Scientist: A phenylalanine on a loop, just after two glycines, marks this site on the DAC domain of DisA, the DNA integrity scanning protein of Mycobacterium tuberculosis. The binder is an antibody Fv.

The target sequence is: RPTLREAVARLAPGTGLRDGLERILRGRTGALIVLGHDENVEAICDGGFSLDVRYAATRLRELCKMDGAVVLSTDGSRIVRANVQLVPDPSIPTDESGTRHRSAERAAIQTGYPVISVSHSMNIVTVYVRGERHVLTDS

The starting design is: VH: QVQLVQSGAEVKKPGASVKVSCKAFGYTFILYLMHWVRQAPGQGLEWVGWIFYLLDITRYAQKFQGRVTMTRDTSISTAYMELSRLRSDDTAVYYCARTGSGSKATVILYWGQGTMVTVSS VL: DIQMTQSPSSVSASVGDRVTIACQASQSVFNRLNWYQQRPGKAPQLLIYKASSLQSGVPSRFSGSGSGTDFTLTINSLQPEDFATYYCQQSYSTRYTFGGGTKLEIK

In silico complex, binder last:
């Protein structure tokens, strides 16, 4: 399972994931993105579409207009699911106040994969990894 | 309420193509997959494929690859399935079907009335 | 593609009986297993989704159970209107598959 530093490194300028996040921010939509897929991630997914298409920043942007989460493959090369209701264990503690941020933190703790929450209203990107979090700045 | 209305029965010769239409009613918005499922007389249900408008992608069952094309005209809320190089074992009722939403987004919920396609010489 | 094996292929039962239909997937589909009822000459209708969730309007005598590869549909206290063919169907894969069906005949 990746560390917070490794997860944040995947968002470096020039990466496909960074391009996707920048498009989401410009489109002024929220987002909830799981950076990995295995049986533990599958177990907390409710509903949504099983897509399994090659990752593209434009596809991520379009899918994030829908409610729910987008799930990427562990290596980030594919979009596996979209429009997913994440249903992590509600007993996992969180100090977050927004529903999206609480789901993201709990899902990251439960699965061990990085989870990204994009808040349109606050214009911030938050990365959660195993109980740690990092708010991305414009840099 | 959601309603799917399909085109009428077709009789075709082997080697021809058929294009079945499916017009959606009660459809206001929301990005749904449209599925096609067929059933030969006296046989079970067979999934043919789906189309997803938002990303303009399709997915077909392996046995239909190269012979089926699914399209959609969003201006008239109509989905299409075209099957080429028809054989007698393509004789079946063809259903269009739409998924639900939320927890049922992958679950086929609304069915058209079916279109009988008969392939005979 | 994920193969779905249904058993039995047909069953005869009396009104009031308890009937169980089995469905086995060739690999785990988690809870993404749906059950459909099809009456002669009609399109299929959803009974159960997510292995055990009852569709709105479906009588409580229908129940579904299982996860992973092994699933069952149970009809308690069989009624005359339950005469139909029943299909399981997985929606885990991007390519859906149906079971072969179970024809239920009422004596």
């Amino acid at each position: 399972r990746p560390t917070l530093r490794e997860a944040v490194a995947r968002l470096a300028p020039g990466t496909g994931l960074r391009d996707g996040l920048e498009r989401i921010l410009r489109g002024r939509t929220g987002a909830l993105i799981v950076l990995g897929h295995d049986e533990n991630v599958e177990a907390i997914c409710d509903g949504g579409f099983s897509l399994d298409v090659r990752y593209a920043a434009t596809r991520l942007r379009e899918l994030c207009k829908m409610d729910g989460a987008v799930v990427l493959s562990t290596d980030g090369s594919r979009i596996v699911r979209a429009n997913v209701q994440l249903v992590p264990d509600p007993s996992i503690p969180t100090d977050e106040s927004g529903t999206r941020h609480r789901s993201a933190e709990r899902a990251a703790i439960q699965t061990g994969y990085p989870v990204i929450s994009v808040s349109h209203s606050m214009n911030i990107v938050t990365v959660y990894v195993r109980g740690e979090r990092h708010v991305l700045t414009d840099s | 309420q959601v309603q799917l209305v399909q085109s009428g029965a077709e009789v075709k010769k082997p080697g021809a193509s058929v294009k079945v239409s499916c017009k959606a009613f009660g459809y206001t918005f929301i990005l749904y997959l449209m599925h096609w499922v067929r059933q030969a007389p006296g046989q079970g249900l067979e999934w043919v494929g789906w189309i997803f408008y938002l990303l303009d992608i399709t997915r077909y069952a392996q046995k239909f690859q190269g012979r089926v094309t699914m399209t959609r005209d969003t201006s008239i809320s109509t989905a299409y399935m075209e099957l080429s190089r028809l054989r007698s074992d393509d004789t079946a009722v063809y259903y269009c079907a739409r998924t639900g939403s939320g927890s049922k987004a992958t679950v086929i919920l609304y069915w058209g009335q079916g279109t009988m396609v008969t392939v005979s010489s | 593609d994920i193969q779905m094996t249904q058993s039995p292929s047909s069953v005869s039962a009396s009104v009031g009986d308890r009937v169980t239909i089995a469905c086995q997937a060739s690999q785990s589909v988690f809870n993404r297993l749906n059950w459909y009822q099809q009456r002669p000459g009609k399109a299929p209708q959803l009974l159960i989704y997510k292995a055990s969730s009852l569709q709105s309007g479906v009588p409580s005598r229908f129940s579904g159970s299982g996860s992973g590869t092994d699933f069952t549909l149970t009809i308690n206290s069989l009624q005359p209107e339950d005469f139909a063919t029943y299909y399981c169907q997985q929606s885990y894969s991007t390519r859906y598959t149906f079971g072969g069906g179970t024809k239920l005949e009422i004596k």

Colleague: All structures and binding effects here are computed predictions, not measurements. HC and LC mark the binder's heavy and light chains, each numbered sequentially, and other residues are the target's. At the start, HC L33, HC F52 and HC T106 surround that phenylalanine, target F49.

Scientist: Is the LC F30R mutant worse at binding than the starting design?

Colleague: Yes, it is predicted to be far worse. The ring in CDR-L1 lies against target E39 and E42. Arginine forms a salt bridge with E39 but leaves E42, and LC R32 also loosens its hold on E42. The new charge pair apparently cannot replace that packing.

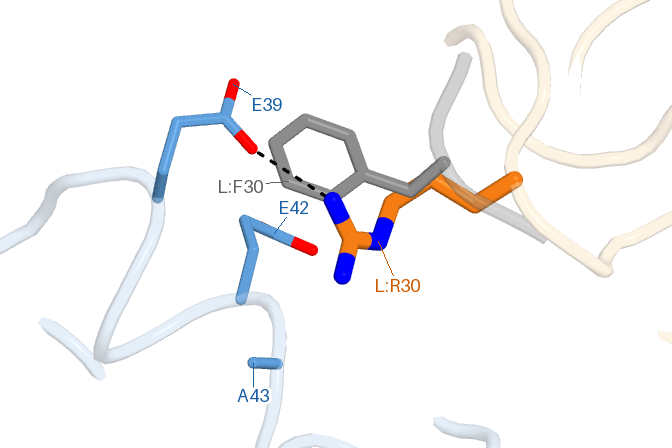
LC F30R beside target E39 and E42, with the old side chain gray, the new one orange and target residues blue. The close-ups each come from a single predicted structure, whose polar contacts are dashed; some don't hold up in repeat predictions, and the text doesn't count them.

Scientist: How would HC L33I, HC A105F and LC T94S together change engagement with the target?

Colleague: They weaken predicted engagement. HC I33 stays on target F49, HC F105 trades G48 for F49, M66 and N83, and LC S94 only grazes S50 and L51, where threonine packs. This mutant alone cannot show which mutation is responsible.

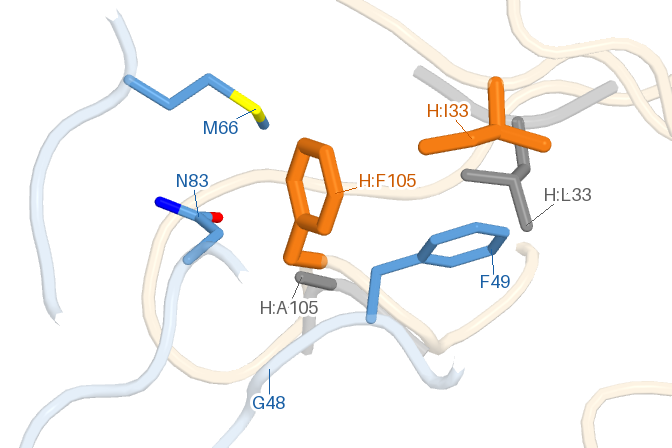
HC A105F and HC L33I with target G48, F49, M66 and N83.

Scientist: Is it true that HC I57V binds more poorly than the starting design?

Colleague: No, predicted binding is comparable. Valine still rests on target V53, so isoleucine's extra carbon seems dispensable at this CDR-H2 position.

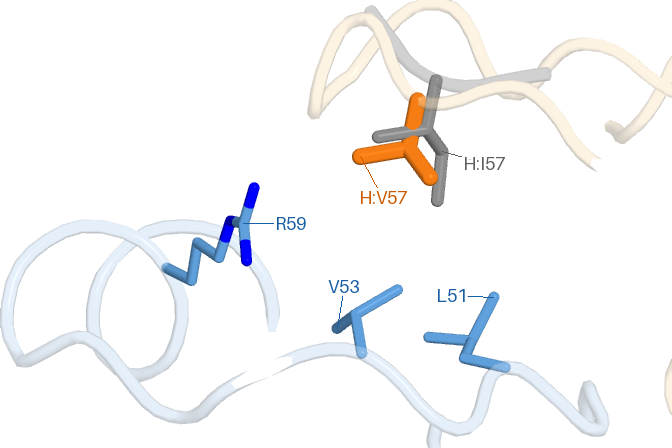
HC I57V with target L51, V53 and R59.

Scientist: If the binder carried HC S103Y, would binding get stronger?

Colleague: No, it is expected to stay about the same. This CDR-H3 serine's hydrogen bond to target D46 disappears, while HC G102 gains a backbone bond to G48, perhaps compensating.

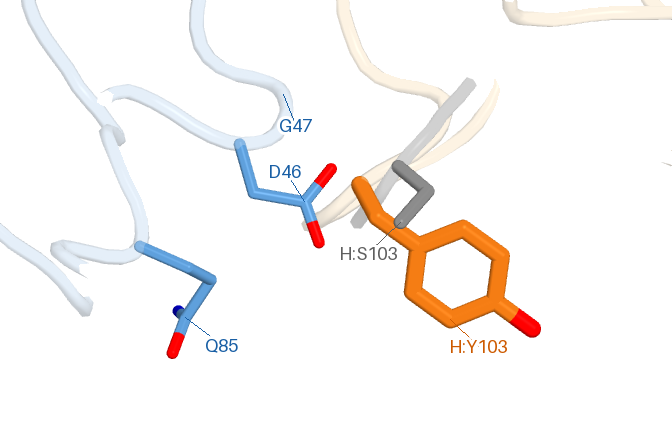
HC S103Y with target D46, G47 and Q85.

Scientist: Is LC T94S on its own worse than the starting design?

Colleague: No, it is predicted to bind better and becomes the best design so far. Threonine in CDR-L3 packs against target S50 and L51, serine only against L51. Backbone hydrogen bonds appear from HC T106 to G48 and from LC Y92 to R81, so removing the methyl may let nearby loops settle. The earlier triple mutant's loss therefore probably involves its HC mutations.

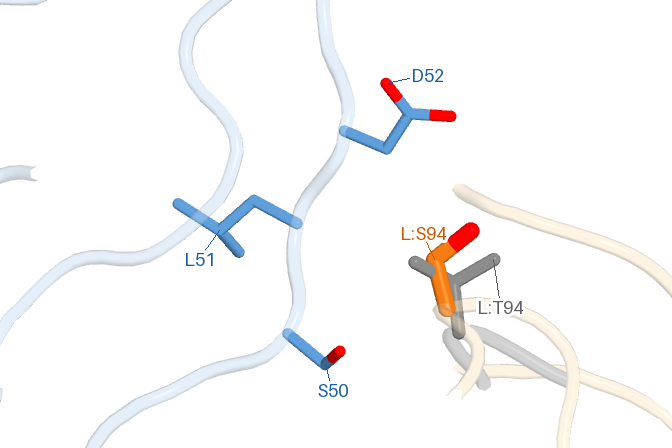
LC T94S with target S50, L51 and D52.

Scientist: What does HC F52Y do to engagement?

Colleague: It weakens it in the model. Either ring contacts target F49, L51 and L63, but with tyrosine the HC T106 bond to G48 is lost, along with packing by HC L55 on E62 and LC S94 on L51. A hydroxyl may be awkward in this hydrophobic patch.

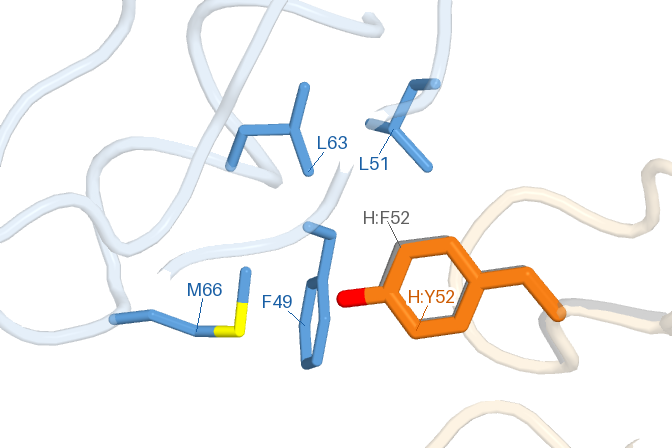
HC F52Y with target F49, L51, L63 and M66.

Scientist: Does HC Y53P bind more poorly than the best design so far?

Colleague: No, it is predicted to bind more strongly, and it is carried forward. Neither residue makes steady target contact, and HC F52 loses target L51 while HC L54 loses M66. The contacts do not explain the gain, though proline might stiffen CDR-H2 in a useful shape.

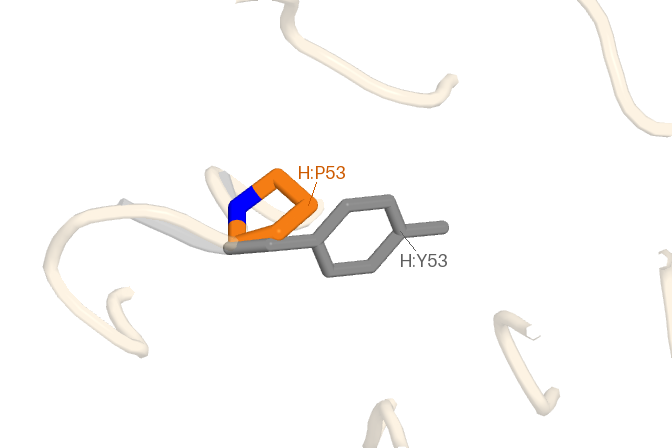
HC Y53P, with no target residue close enough to draw.

Scientist: Would HC F52I, HC L55W and LC K50Y together strengthen binding?

Colleague: No, predicted binding weakens greatly. Beforehand, HC F52 and HC L55 cover target F49, R59, E62, L63 and M66, and LC K50 forms a salt bridge with D46. The mutant cannot be placed reliably, so its contacts are unknown. Reshaped packing or the missing charge could each contribute.

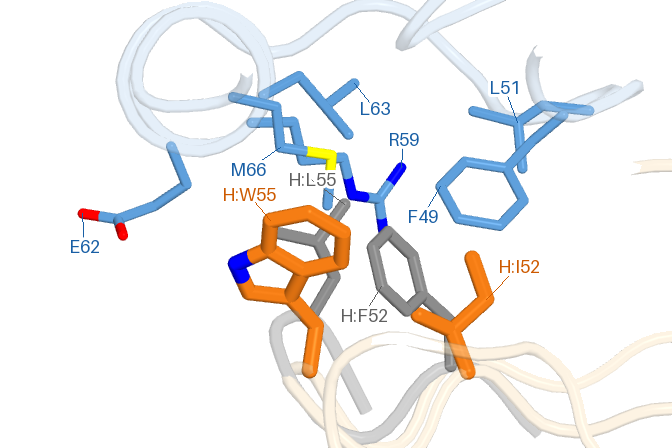
HC L55W and HC F52I with target F49, R59, E62, L63 and M66.

Scientist: Is LC Y92L worse at binding than the best design so far?

Colleague: No, the prediction is equivalent. Leucine keeps the packing against target E42 and the backbone bond to S50, though not the one to R81. An aromatic ring seems optional here.

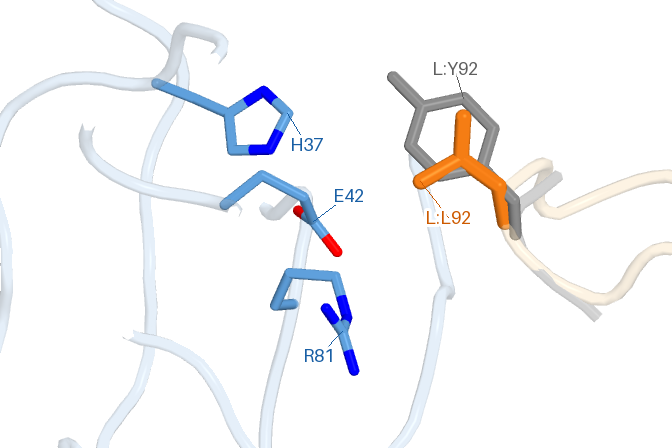
LC Y92L with target H37, E42 and R81.

Scientist: How would HC R59H, LC S91L and LC S94H change engagement?

Colleague: They weaken computed engagement sharply. HC H59 keeps the bonds to the backbone of target L51 and D52, LC L91 loses a faint contact with S50, and LC H94 shifts from L51 to S50 and D52. Elsewhere, HC contacts with D46, L51 and M66 drop away. Crowding in CDR-L3 is plausible, but no mutation is isolated.

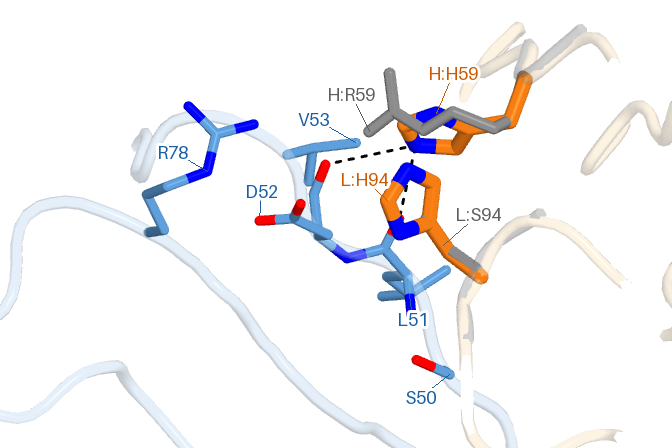
HC R59H and LC S94H with target S50, L51, D52 and R78.

Scientist: Is it true that combining HC I30T, HC S103G and HC T106D gives poorer binding?

Colleague: No, predicted binding is stronger, and all three join the best design so far. HC position 30 has no steady contact either way, and HC G103 gives up the bond to target D46. HC D106 keeps the backbone bond to G48 and adds packing against F49, while LC R32 gains bonds to the G47 and G48 backbone. The target loop may fit better, but credit belongs to the set.

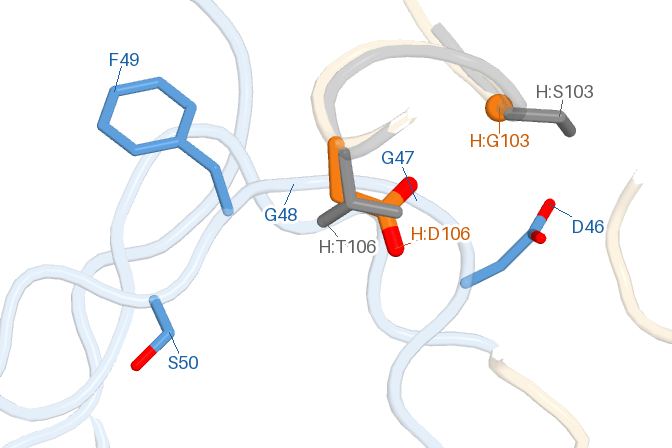
HC T106D and HC S103G with target D46, G47, G48 and F49.

Scientist: If the binder carried HC A105T, would binding get stronger?

Colleague: No, it is expected to weaken slightly. Alanine rests on target G48, whereas threonine hydrogen-bonds to the G48 backbone and N83. However, HC D106 loses its own bond to G48, so the new polar contacts may come at the expense of the existing fit.

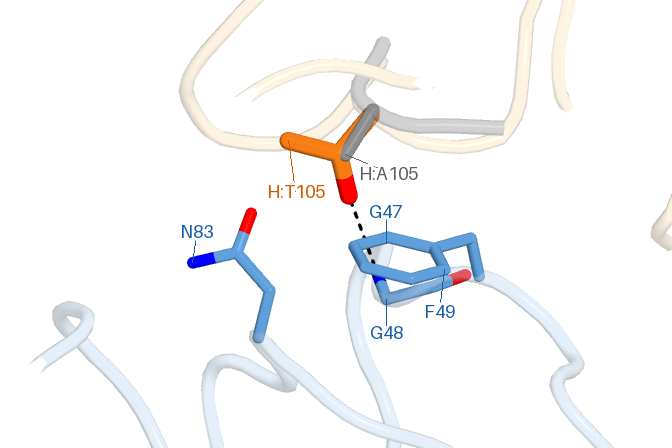
HC A105T with target G48, F49 and N83.

Scientist: Is HC R59K worse than the best design so far?

Colleague: No, modelled binding is equivalent. Arginine bonds to the backbone of target L51 and D52. Lysine keeps only the D52 bond but adds a salt bridge there, apparently an even trade. Both sit near the like charge of target R78.

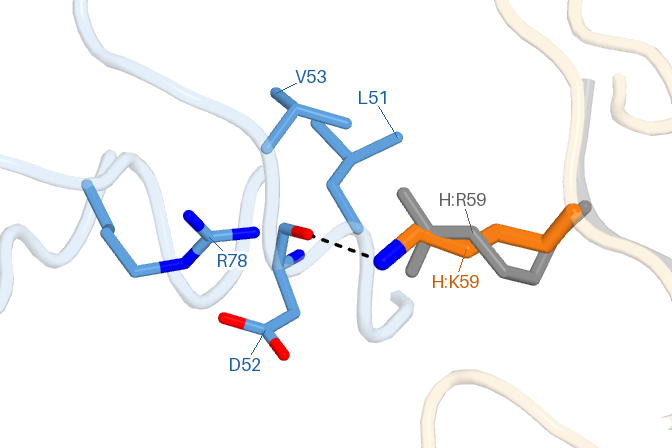
HC R59K with target L51, D52 and R78.

Scientist: How do HC L31K, HC T99V and HC G103P affect engagement?

Colleague: They leave predicted engagement essentially unchanged. Before and after, HC position 31 only brushes target M66, HC 99 has no steady contact, and HC 103 skims the loop at G47. There is probably little to disturb.

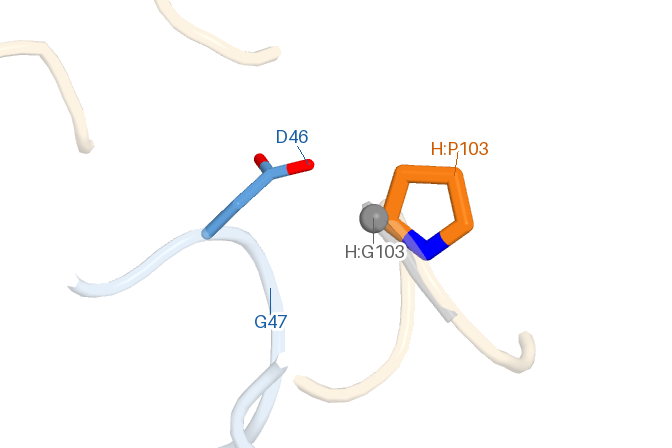
HC G103P with target D46 and G47.

Scientist: Does HC R59Y bind more poorly, in your opinion?

Colleague: No, computed binding is comparable. Tyrosine loses the bond to target L51 but keeps the one to the D52 backbone and packs against that residue. Removing the positive charge near R78 brings no evident net benefit.

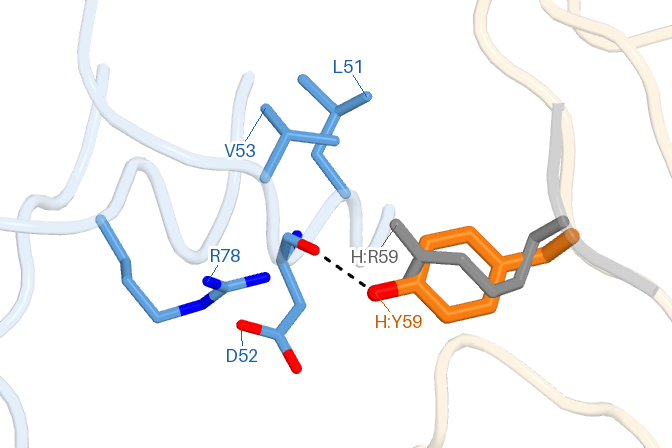
HC R59Y with target L51, D52 and R78.

Scientist: Would HC G102Y make binding stronger?

Colleague: No, it is predicted to stay about the same. Glycine hardly reaches target G47 and G48, while tyrosine lies against D67, G68, N83 and Q85. The contacts do not explain why this extra surface earns nothing.

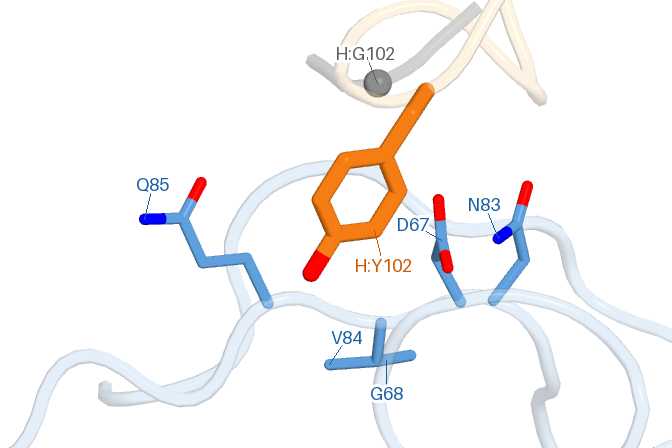
HC G102Y with target D67, G68, N83 and Q85.

Scientist: Is the HC I57F mutant worse at binding?

Colleague: No, it is equivalent in the model. The ring keeps isoleucine's contacts with target V53 and R59 and adds L51. Taken with valine, this suggests that hydrophobic side chains of several sizes fit.

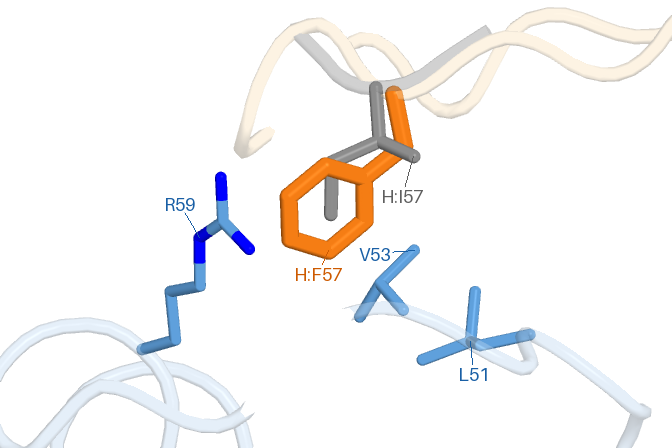
HC I57F with target L51, V53 and R59.

Scientist: How would HC L31N, LC F30I and LC S94T change engagement?

Colleague: They weaken predicted engagement. HC N31 remains marginal near target M66, LC I30 largely loses the ring's packing against E39 and E42, and LC T94 still touches S50 but loses the backbone bond to it. Earlier single mutants make both LC mutations suspects, without separating them here.

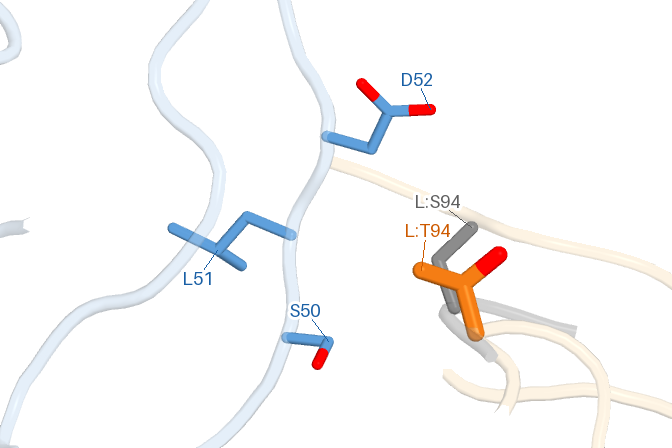
LC S94T with target S50, L51 and D52.

Scientist: Is it true that HC G102K binds more poorly than the best design so far?

Colleague: No, predicted binding is comparable. Like glycine, lysine only grazes target G47 and G48, and it approaches D67 without forming a salt bridge. This position seems tolerant of both bulk and positive charge.

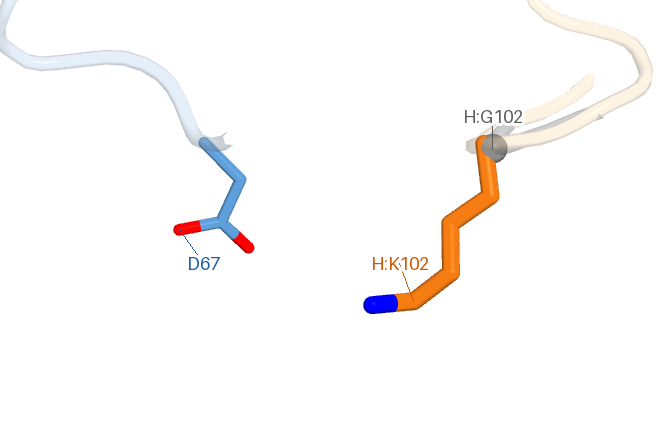
HC G102K with target D67.

Scientist: Which design ranks highest overall?

Colleague: The one carrying HC I30T, HC Y53P, HC S103G, HC T106D and LC T94S. It is predicted to bind far better than the start, with a confidently modelled interface.

Its sequence is: VH: QVQLVQSGAEVKKPGASVKVSCKAFGYTFTLYLMHWVRQAPGQGLEWVGWIFPLLDITRYAQKFQGRVTMTRDTSISTAYMELSRLRSDDTAVYYCARTGSGGKADVILYWGQGTMVTVSS VL: DIQMTQSPSSVSASVGDRVTIACQASQSVFNRLNWYQQRPGKAPQLLIYKASSLQSGVPSRFSGSGSGTDFTLTINSLQPEDFATYYCQQSYSSRYTFGGGTKLEIK

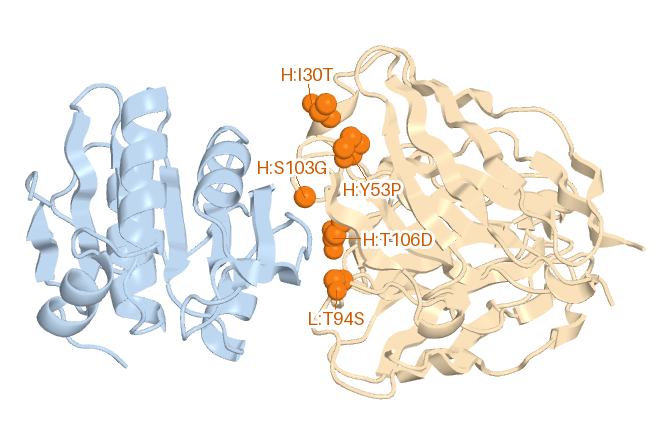
The whole final complex, with the target pale blue, the binder pale orange and side chains that differ from the start as orange spheres.

Scientist: What does this target want from a binder?

Colleague: The predictions favor a hydrophobic center, with HC L33 and HC F52 on target F49, HC W50 on L51, and HC F52, HC L54 and HC L55 across the patch around E62, L63 and M66. Beside it, they favor backbone hydrogen bonds to the G47 to S50 loop from HC D106, LC R32 and LC S94, with small side chains at HC 105 and LC 94. Proline is preferred to tyrosine at HC 53 despite making no steady contact. At the acidic edge, the favored design lays the LC F30 ring over E39 and E42, and pairs LC R32 with E42 and LC K50 with D46.

HC positions 57, 59, 102 and 103 and LC 92 accept several side chains with little predicted change. The predictions argue against arginine at LC 30, a hydroxyl on the HC F52 ring, threonine at LC 94 and, mildly, threonine at HC 105. On this surface, preserving the existing packing and backbone fit appears to matter more than adding a salt bridge or a larger side chain.